Review of minibinder variants against a Peroxin/Ferlin domain-containing protein

The target was a Peroxin/Ferlin domain-containing protein from Debaryomycetaceae.

Target sequence: MAGKESCETERKKKIPSIFLRCKKSGVVMSSTEDELVRQLAQHTDLSSLASFNSSIHPYQFDFIIEHERGIKLFGIPLFSHKSLWPIIDPSHYQSINGKKLSIPISLENYPLPDFDWQWQWDRWYVFMFNDVDPHGWMYSNVFFQCAKWKGKYYFGNTVRKRVWIRLRKKCSP

Starting binder sequence: SEELLKKNLKLFYDFLKKGYTYDEAYDFLKENFPDAIKELEEGPGDLEDNIYFYADLVYIYYYIYFN

In silico complex, binder last:
Amino acid sequence: MAGKESCETERKKKIPSIFLRCKKSGVVMSSTEDELVRQLAQHTDLSSLASFNSSIHPYQFDFIIEHERGIKLFGIPLFSHKSLWPIIDPSHYQSINGKKLSIPISLENYPLPDFDWQWQWDRWYVFMFNDVDPHGWMYSNVFFQCAKWKGKYYFGNTVRKRVWIRLRKKCSP
Amino acid sequence: SEELLKKNLKLFYDFLKKGYTYDEAYDFLKENFPDAIKELEEGPGDLEDNIYFYADLVYIYYYIYFN
Repeated sequence: MAGKESCETERKKKIPSIFLRCKKSGVVMSSTEDELVRQLAQHTDLSSLASFNSSIHPYQFDFIIEHERGIKLFGIPLFSHKSLWPIIDPSHYQSINGKKLSIPISLENYPLPDFDWQWQWDRWYVFMFNDVDPHGWMYSNVFFQCAKWKGKYYFGNTVRKRVWIRLRKKCSP
Repeated sequence: SEELLKKNLKLFYDFLKKGYTYDEAYDFLKENFPDAIKELEEGPGDLEDNIYFYADLVYIYYYIYFN
């Protein structure tokens, strides 16, 4: 089993959470953060996530939903945010609280709520919970709330979404 | 990748433009694109209709990428 952090040979317990994925390898977390992610992964609906966030002060998870429209042809996903229908479809990125992200740029520019907060993680990770594909995508025919979302693509699916997660900590009393 | 997509579009388009029966299209997909035919078999609706719709998509995307 190949270690990702060779400079930390004395701490072989730094194992990425199976519930987080980034485009690059590995998540390095403290034991406290790892436990928070494990507890988070027990929640499968929005109300329990909000309640959980309230219970982990001074920590808070932020969630962003990424939306794309497209098709899959010859096994090649042809999904893009540029194919989203104006006005009708959700924006490329949307907070789980329903607020639209008005700037359609990378998640890297997502602001902290105020100066009392600091990011604990240096990037956003894909939240691998519920039925998702290996890249965290869920597929459906429509974006509506009644849609059935599945991690397996089926012919005819025209929309997909995935959830990004990042941890912040409040630094003032 | 776009290059792989263009290669696949070209291959299937060259088959389609010569005319085909349902059985010929099924066999072509089974031999050259087994994952695609599996997706069509697992999808909702009638397989024959899905294959014809897939062929229509190939015509559309071929036109887009090679025009």

All structures and outcomes described here were predicted computationally, and none was measured experimentally.

Round 1. Tyr54Ala shortened a helix 4 residue of the starting binder, the first incumbent. The tyrosine had rested against target Leu73, Phe74 and Phe155 and hydrogen-bonded to the Phe74 backbone. The predicted binding outlook was negative. The variant could not be placed reliably on the target, probably because alanine supplied neither the ring nor the hydroxyl behind those contacts.

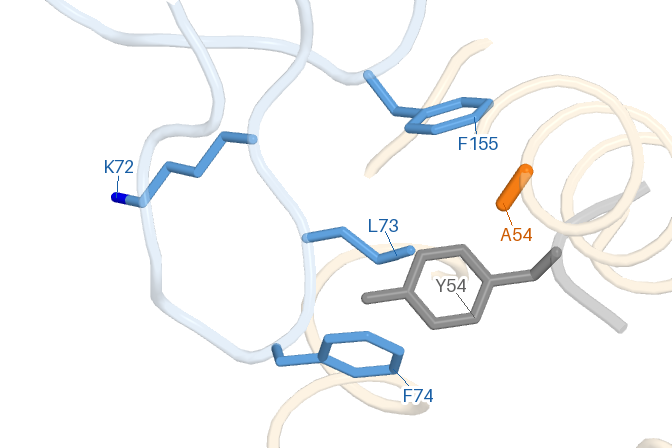
Tyr54Ala beside target Leu73, Phe74 and Phe155, with the old side chain gray, the new one orange and target residues blue. Dashes in these pictures mark polar contacts in a single prediction; the text counts only contacts that most of the models share.

Round 2. Glu39Arg reversed a charge in binder helix 3, where the glutamate had touched target Tyr153 and formed a salt bridge with target Lys72. For this variant, predicted affinity fell relative to the incumbent. No dependable bound structure emerged. A longer, positive side chain may have been poorly suited to a place beside the lysine.

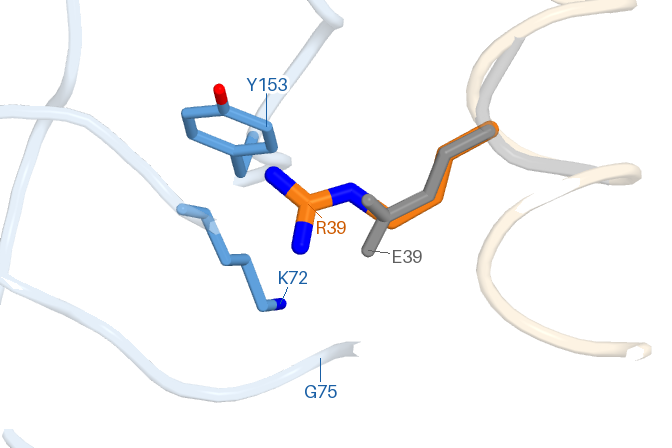
Glu39Arg laid onto the earlier design's pose, near target Lys72 and Tyr153.

Round 3. Glu39Lys, Gly43Ile and Leu57Asp were made together. Binder Glu39 had paired with target Lys72, loop residue Gly43 had grazed target Phe155, and Leu57 in helix 4 had met target Ile71 and Leu73. Computed affinity decreased relative to the incumbent, and the binding geometry was uncertain. Charge repulsion, a crowded loop or a carboxylate against nonpolar side chains could each have been responsible.

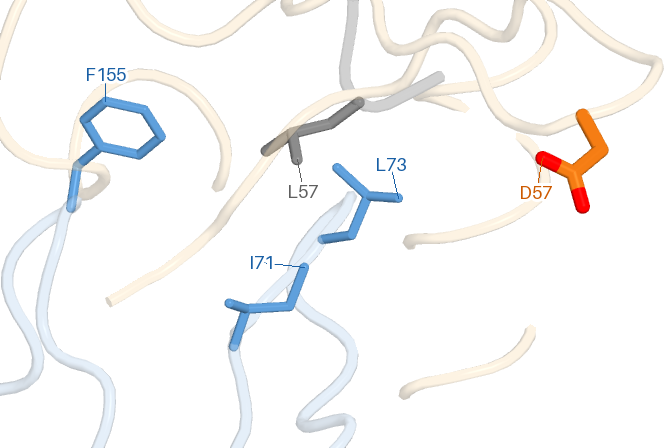
Leu57Asp laid onto the earlier design's pose, near target Ile71, Leu73 and Phe155.

Round 4. Glu39Asp shortened the binder's partner for target Lys72, while Tyr54Glu replaced the ring lying against target Leu73, Phe74 and Phe155. With both mutations, the binder was predicted to rank below the incumbent. Its position on the target was unresolved. Putting a charge into a hydrophobic patch was a plausible cost, although the two effects were not separated.

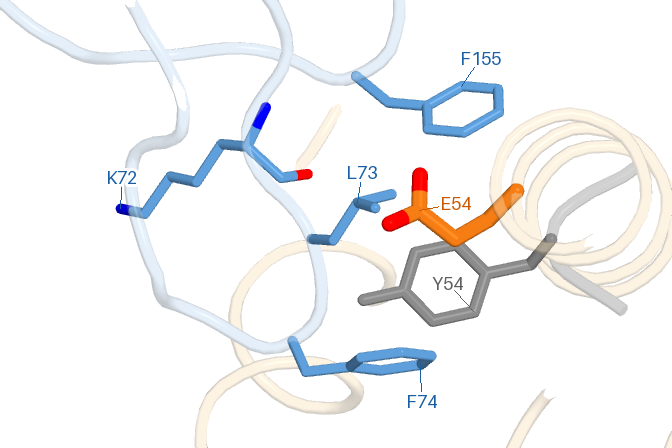
Tyr54Glu with target Lys72, Leu73, Phe74 and Phe155.

Round 5. Leu9Phe put an aromatic ring in binder helix 1, where leucine had contacted target Phe74. The modelled outlook for binding was negative, so the starting design remained the incumbent. The variant gave no trustworthy complex. Binder Asn8, Phe12 and Phe33 also surrounded that target ring, and there may have been little room for a larger neighbour.

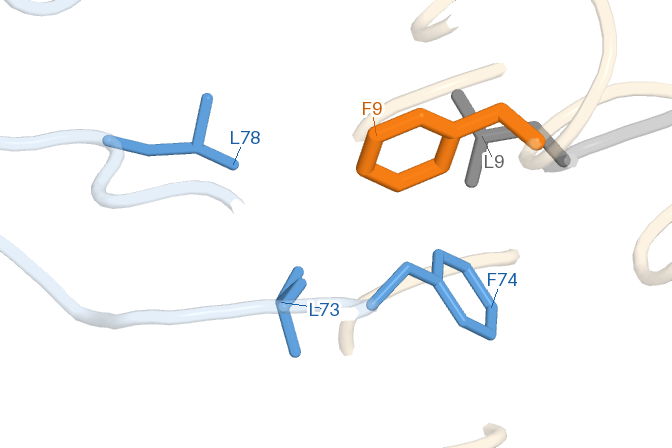
Leu9Phe with target Leu73, Phe74 and Leu78.

Round 6. Leu40Ile moved the branch point of a binder side chain in helix 3 that had leaned on target Phe155. For this variant, predicted affinity rose, and it became the incumbent. Isoleucine touched the same phenylalanine, so the contacts did not explain the gain.

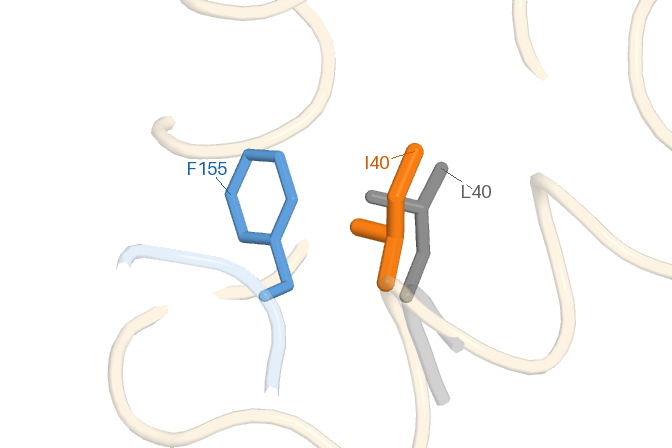
Leu40Ile beside target Phe155.

Round 7. Tyr54Gln exchanged the binder ring that met target Leu73, Phe74 and Phe155 for a neutral amide. Computed affinity decreased sharply relative to the incumbent, and no reliable binding mode was found. Glutamine can form hydrogen bonds, which suggested that this ability was insufficient without the reach and flat surface of tyrosine.

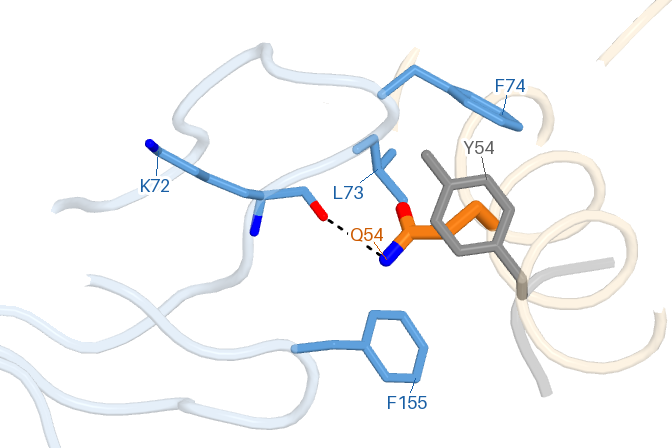
Tyr54Gln with target Lys72, Leu73, Phe74 and Phe155.

Round 8. Phe53Asp and Tyr54Glu made adjacent aromatic positions in binder helix 4 acidic. Both rings had touched target Phe155, and the tyrosine had also engaged target Leu73 and Phe74. With this pair, the binder was expected to rank far below the incumbent. Its placement was unreliable, probably because carboxylates are costly to bury and could not replace the rings' nonpolar contact.

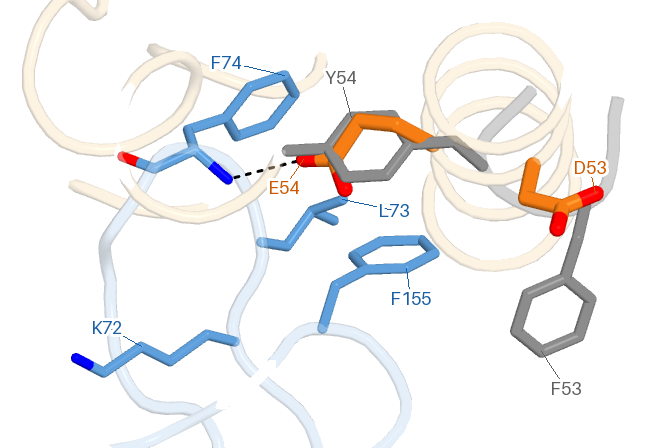
Phe53Asp and Tyr54Glu with target Leu73, Phe74 and Phe155.

Round 9. Glu39Val replaced the binder glutamate that met target Lys72 and Tyr153, and Gly43Ser added a side chain where the loop had only brushed target Phe155. The predicted binding outlook was positive, and both mutations entered the incumbent. Val39 kept the Tyr153 contact without the salt bridge. Ser43 lay against target Tyr154 and Phe155 and hydrogen-bonded to the Phe155 backbone, while binder Pro44 reached Tyr154. Binder Leu57 gained target Phe155 but lost Leu73, and binder Ile40 lost Phe155. Anchoring of the loop seemed a reasonable explanation, but neither mutation was tested alone.

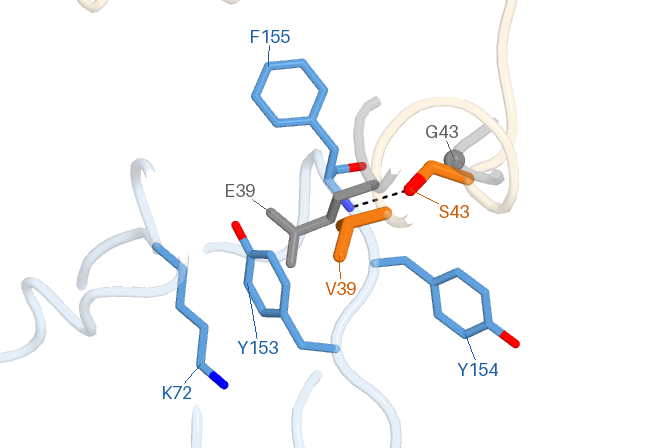
Glu39Val and Gly43Ser with target Lys72, Tyr153, Tyr154 and Phe155.

Round 10. Ala36Val was combined with two reversions, Val39Glu and Ile40Leu, all in binder helix 3. Ala36 had scarcely reached target Phe74, Val39 had touched target Tyr153, and Ile40 had lacked a consistent partner. For this variant, modelled affinity rose above the incumbent's, and all three were carried forward. Val36 met target Phe74, Leu40 met target Phe155, and Glu39 touched Tyr153 without recovering its salt bridge. Binder Leu5 also gained Phe74, while binder Tyr54 stopped packing against it but kept the backbone hydrogen bond. Better enclosure of the target's phenylalanines may have helped, though no single mutation could be credited.

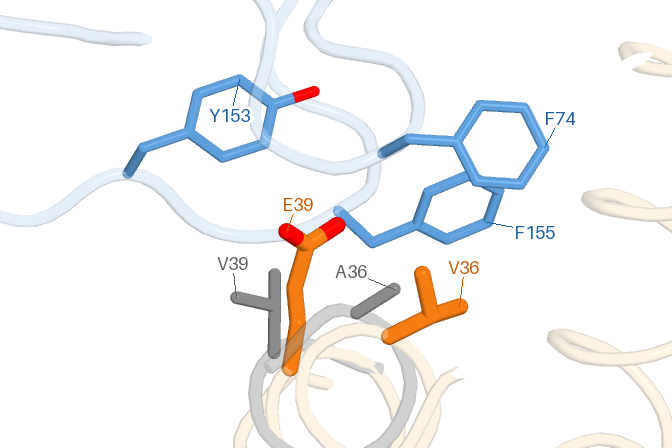
Val39Glu and Ala36Val with target Phe74, Tyr153 and Phe155.

Round 11. Glu39Asp removed a methylene from the binder side chain resting on target Tyr153. Predicted affinity decreased relative to the incumbent. Aspartate made no consistent contact with the target. Since the charge was unchanged, shorter reach was a likely cause, perhaps along with aspartate's weaker preference for helices.

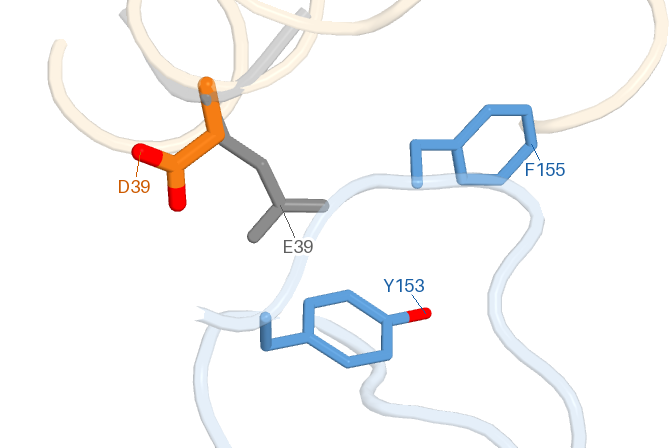
Glu39Asp with target Tyr153 and Phe155.

Round 12. Leu9Tyr and Ser43Trp introduced aromatic side chains into the binder. Leu9 had contacted target Phe74, while Ser43 had touched target Tyr154 and bonded to the backbone of target Phe155. With these mutations, the binder was predicted to rank far below the incumbent. No convincing complex was obtained. Crowding at either site, or loss of the serine hydrogen bond, could have accounted for this.

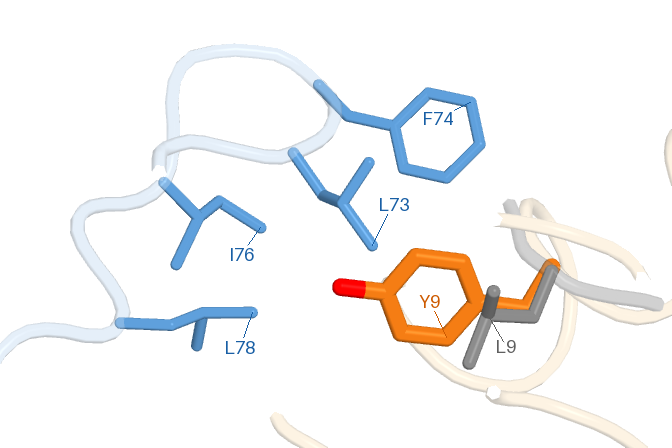
Leu9Tyr laid onto the earlier design's pose, near target Leu73, Phe74, Ile76 and Leu78.

Round 13. Phe33Ile, Tyr54Thr and Leu57Met came together. Binder loop residue Phe33 had touched target Phe74, and Tyr54 had bonded to that residue's backbone. Tyr54 and Leu57 had both covered target Leu73 and Phe155, with Leu57 also reaching target Ile71. The computed binding outlook was strongly negative, and the bound arrangement was uncertain. The result agreed with earlier replacements of Tyr54, although the other mutations may have contributed.

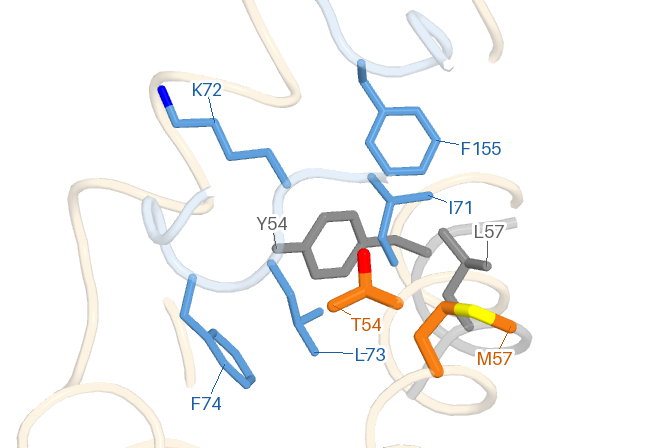
Tyr54Thr and Leu57Met with target Ile71, Leu73, Phe74 and Phe155.

Round 14. Leu5Phe, Glu42Tyr and Tyr61Thr altered binder helices 1, 3 and 4. Leu5 had met target Phe74, Ile76 and Leu78, Glu42 had formed a salt bridge with target Lys152, and Tyr61 had covered target Ile71, Leu73 and Leu78. For this variant, predicted affinity fell far below the incumbent's. Phe5 kept the leucine's partners, but binder Leu4 lost target Ile76. Tyr42 only skimmed target Tyr154, and Thr61 retained just Leu73. The missing salt bridge and thinner coverage of the target's strands were both plausible causes.

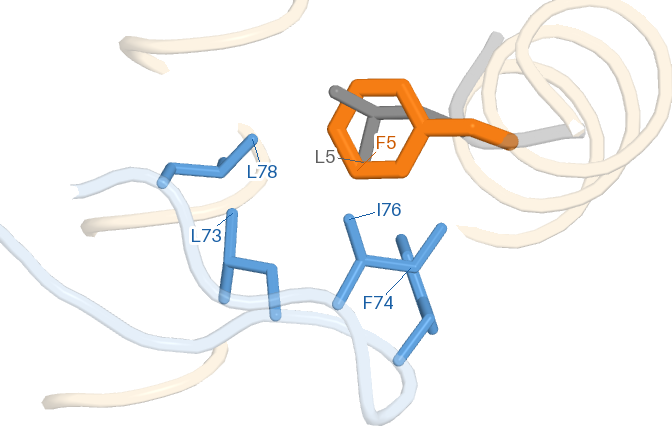
Leu5Phe with target Phe74, Ile76 and Leu78.

Round 15. Leu9Glu placed an acid where the binder's leucine had touched target Phe74. Modelled affinity decreased relative to the incumbent. Glutamate found no lasting partner on the target. Together with the aromatic replacements, this suggested that the position suited a nonpolar side chain of moderate size.

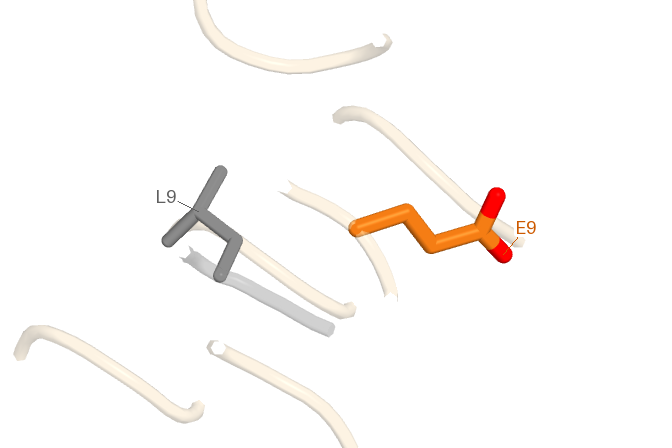
Leu9Glu with the old binder laid onto the new pose and no target residue near enough to be drawn.

Round 16. Glu39Phe substituted a ring for the binder glutamate beside target Tyr153. With this mutation, the binder was expected to rank below the incumbent. Phenylalanine kept that contact and added target Tyr154 and Phe155, so the contacts did not account for the decline. Touching more of the target did not by itself improve the prediction.

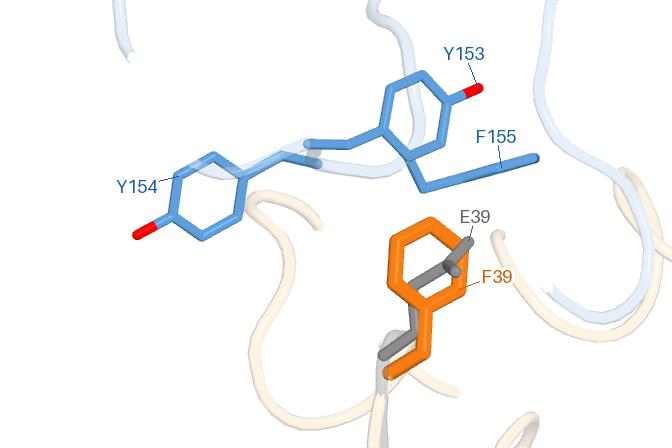
Glu39Phe with target Tyr153, Tyr154 and Phe155.

Round 17. Phe12Leu changed a binder helix 1 residue lying against target Phe74, and Ser43Ala removed the hydroxyl from the loop residue beside target Tyr154 and Phe155. The predicted binding outlook was negative, and the incumbent stood. Leu12 still touched Phe74. Ala43 kept contact with Phe155 but lost the hydrogen bond, and both it and binder Pro44 lost Tyr154. Binder Glu39 shifted from target Tyr153 to Phe155. A loosened loop was a likely reason, though a cost from the smaller Leu12 could not be excluded.

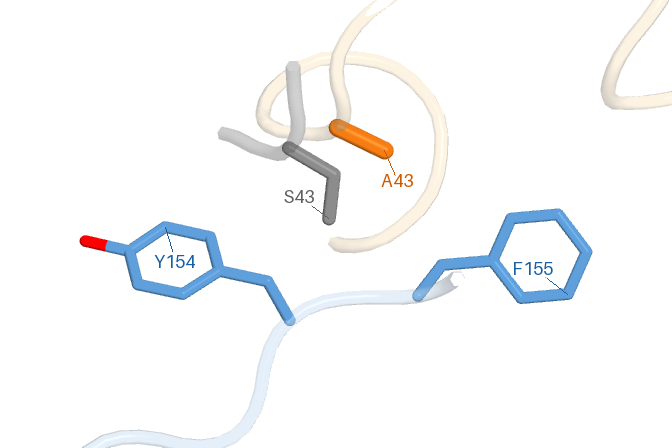
Ser43Ala with target Tyr154 and Phe155.

The best design overall came from round 10. It ranked far above the start in predicted binding, and its interface was modelled with confidence. Because positions 39 and 40 had reverted, it differed from the start only by Ala36Val and Gly43Ser.

Final binder sequence: SEELLKKNLKLFYDFLKKGYTYDEAYDFLKENFPDVIKELEESPGDLEDNIYFYADLVYIYYYIYFN

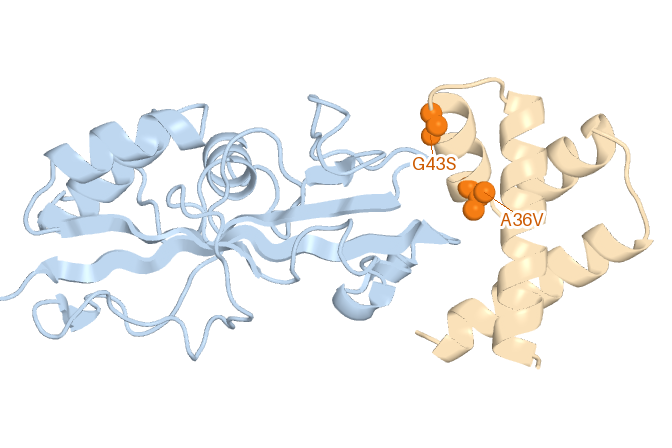
The whole final complex, with the target pale blue, the binder pale orange and the side chains that differ from the start as orange spheres.

The predictions favored a binder that enclosed the target's loop residues Phe74 and Phe155 with mostly nonpolar side chains. Binder Leu5, Asn8, Leu9, Phe12, Phe33, Val36 and Val58 surrounded the former, and binder Leu40, Asn50, Phe53, Tyr54 and Leu57 met the latter. Binder Leu4, Leu5, Leu57 and Tyr61 covered the target's strand residues Ile71, Leu73, Ile76 and Leu78. The best design also held backbone hydrogen bonds from Tyr54 to target Phe74 and from Ser43 to target Phe155, and a salt bridge from Glu42 to target Lys152.

On the binder, the predictions favored tyrosine at 54, leucine at 9, and valine at 36 together with serine at 43. Position 40 accepted leucine or isoleucine, with isoleucine ahead in the only direct comparison. At 39, glutamate outranked aspartate, arginine and phenylalanine, while valine appeared only in an improved pair. The predictions disfavored small or polar replacements for Tyr54 and aromatic or acidic residues at 9. They also went against acids at 53 and 57, bulk at 43, and loss of Glu42 or Tyr61, although that evidence came only from combined mutations.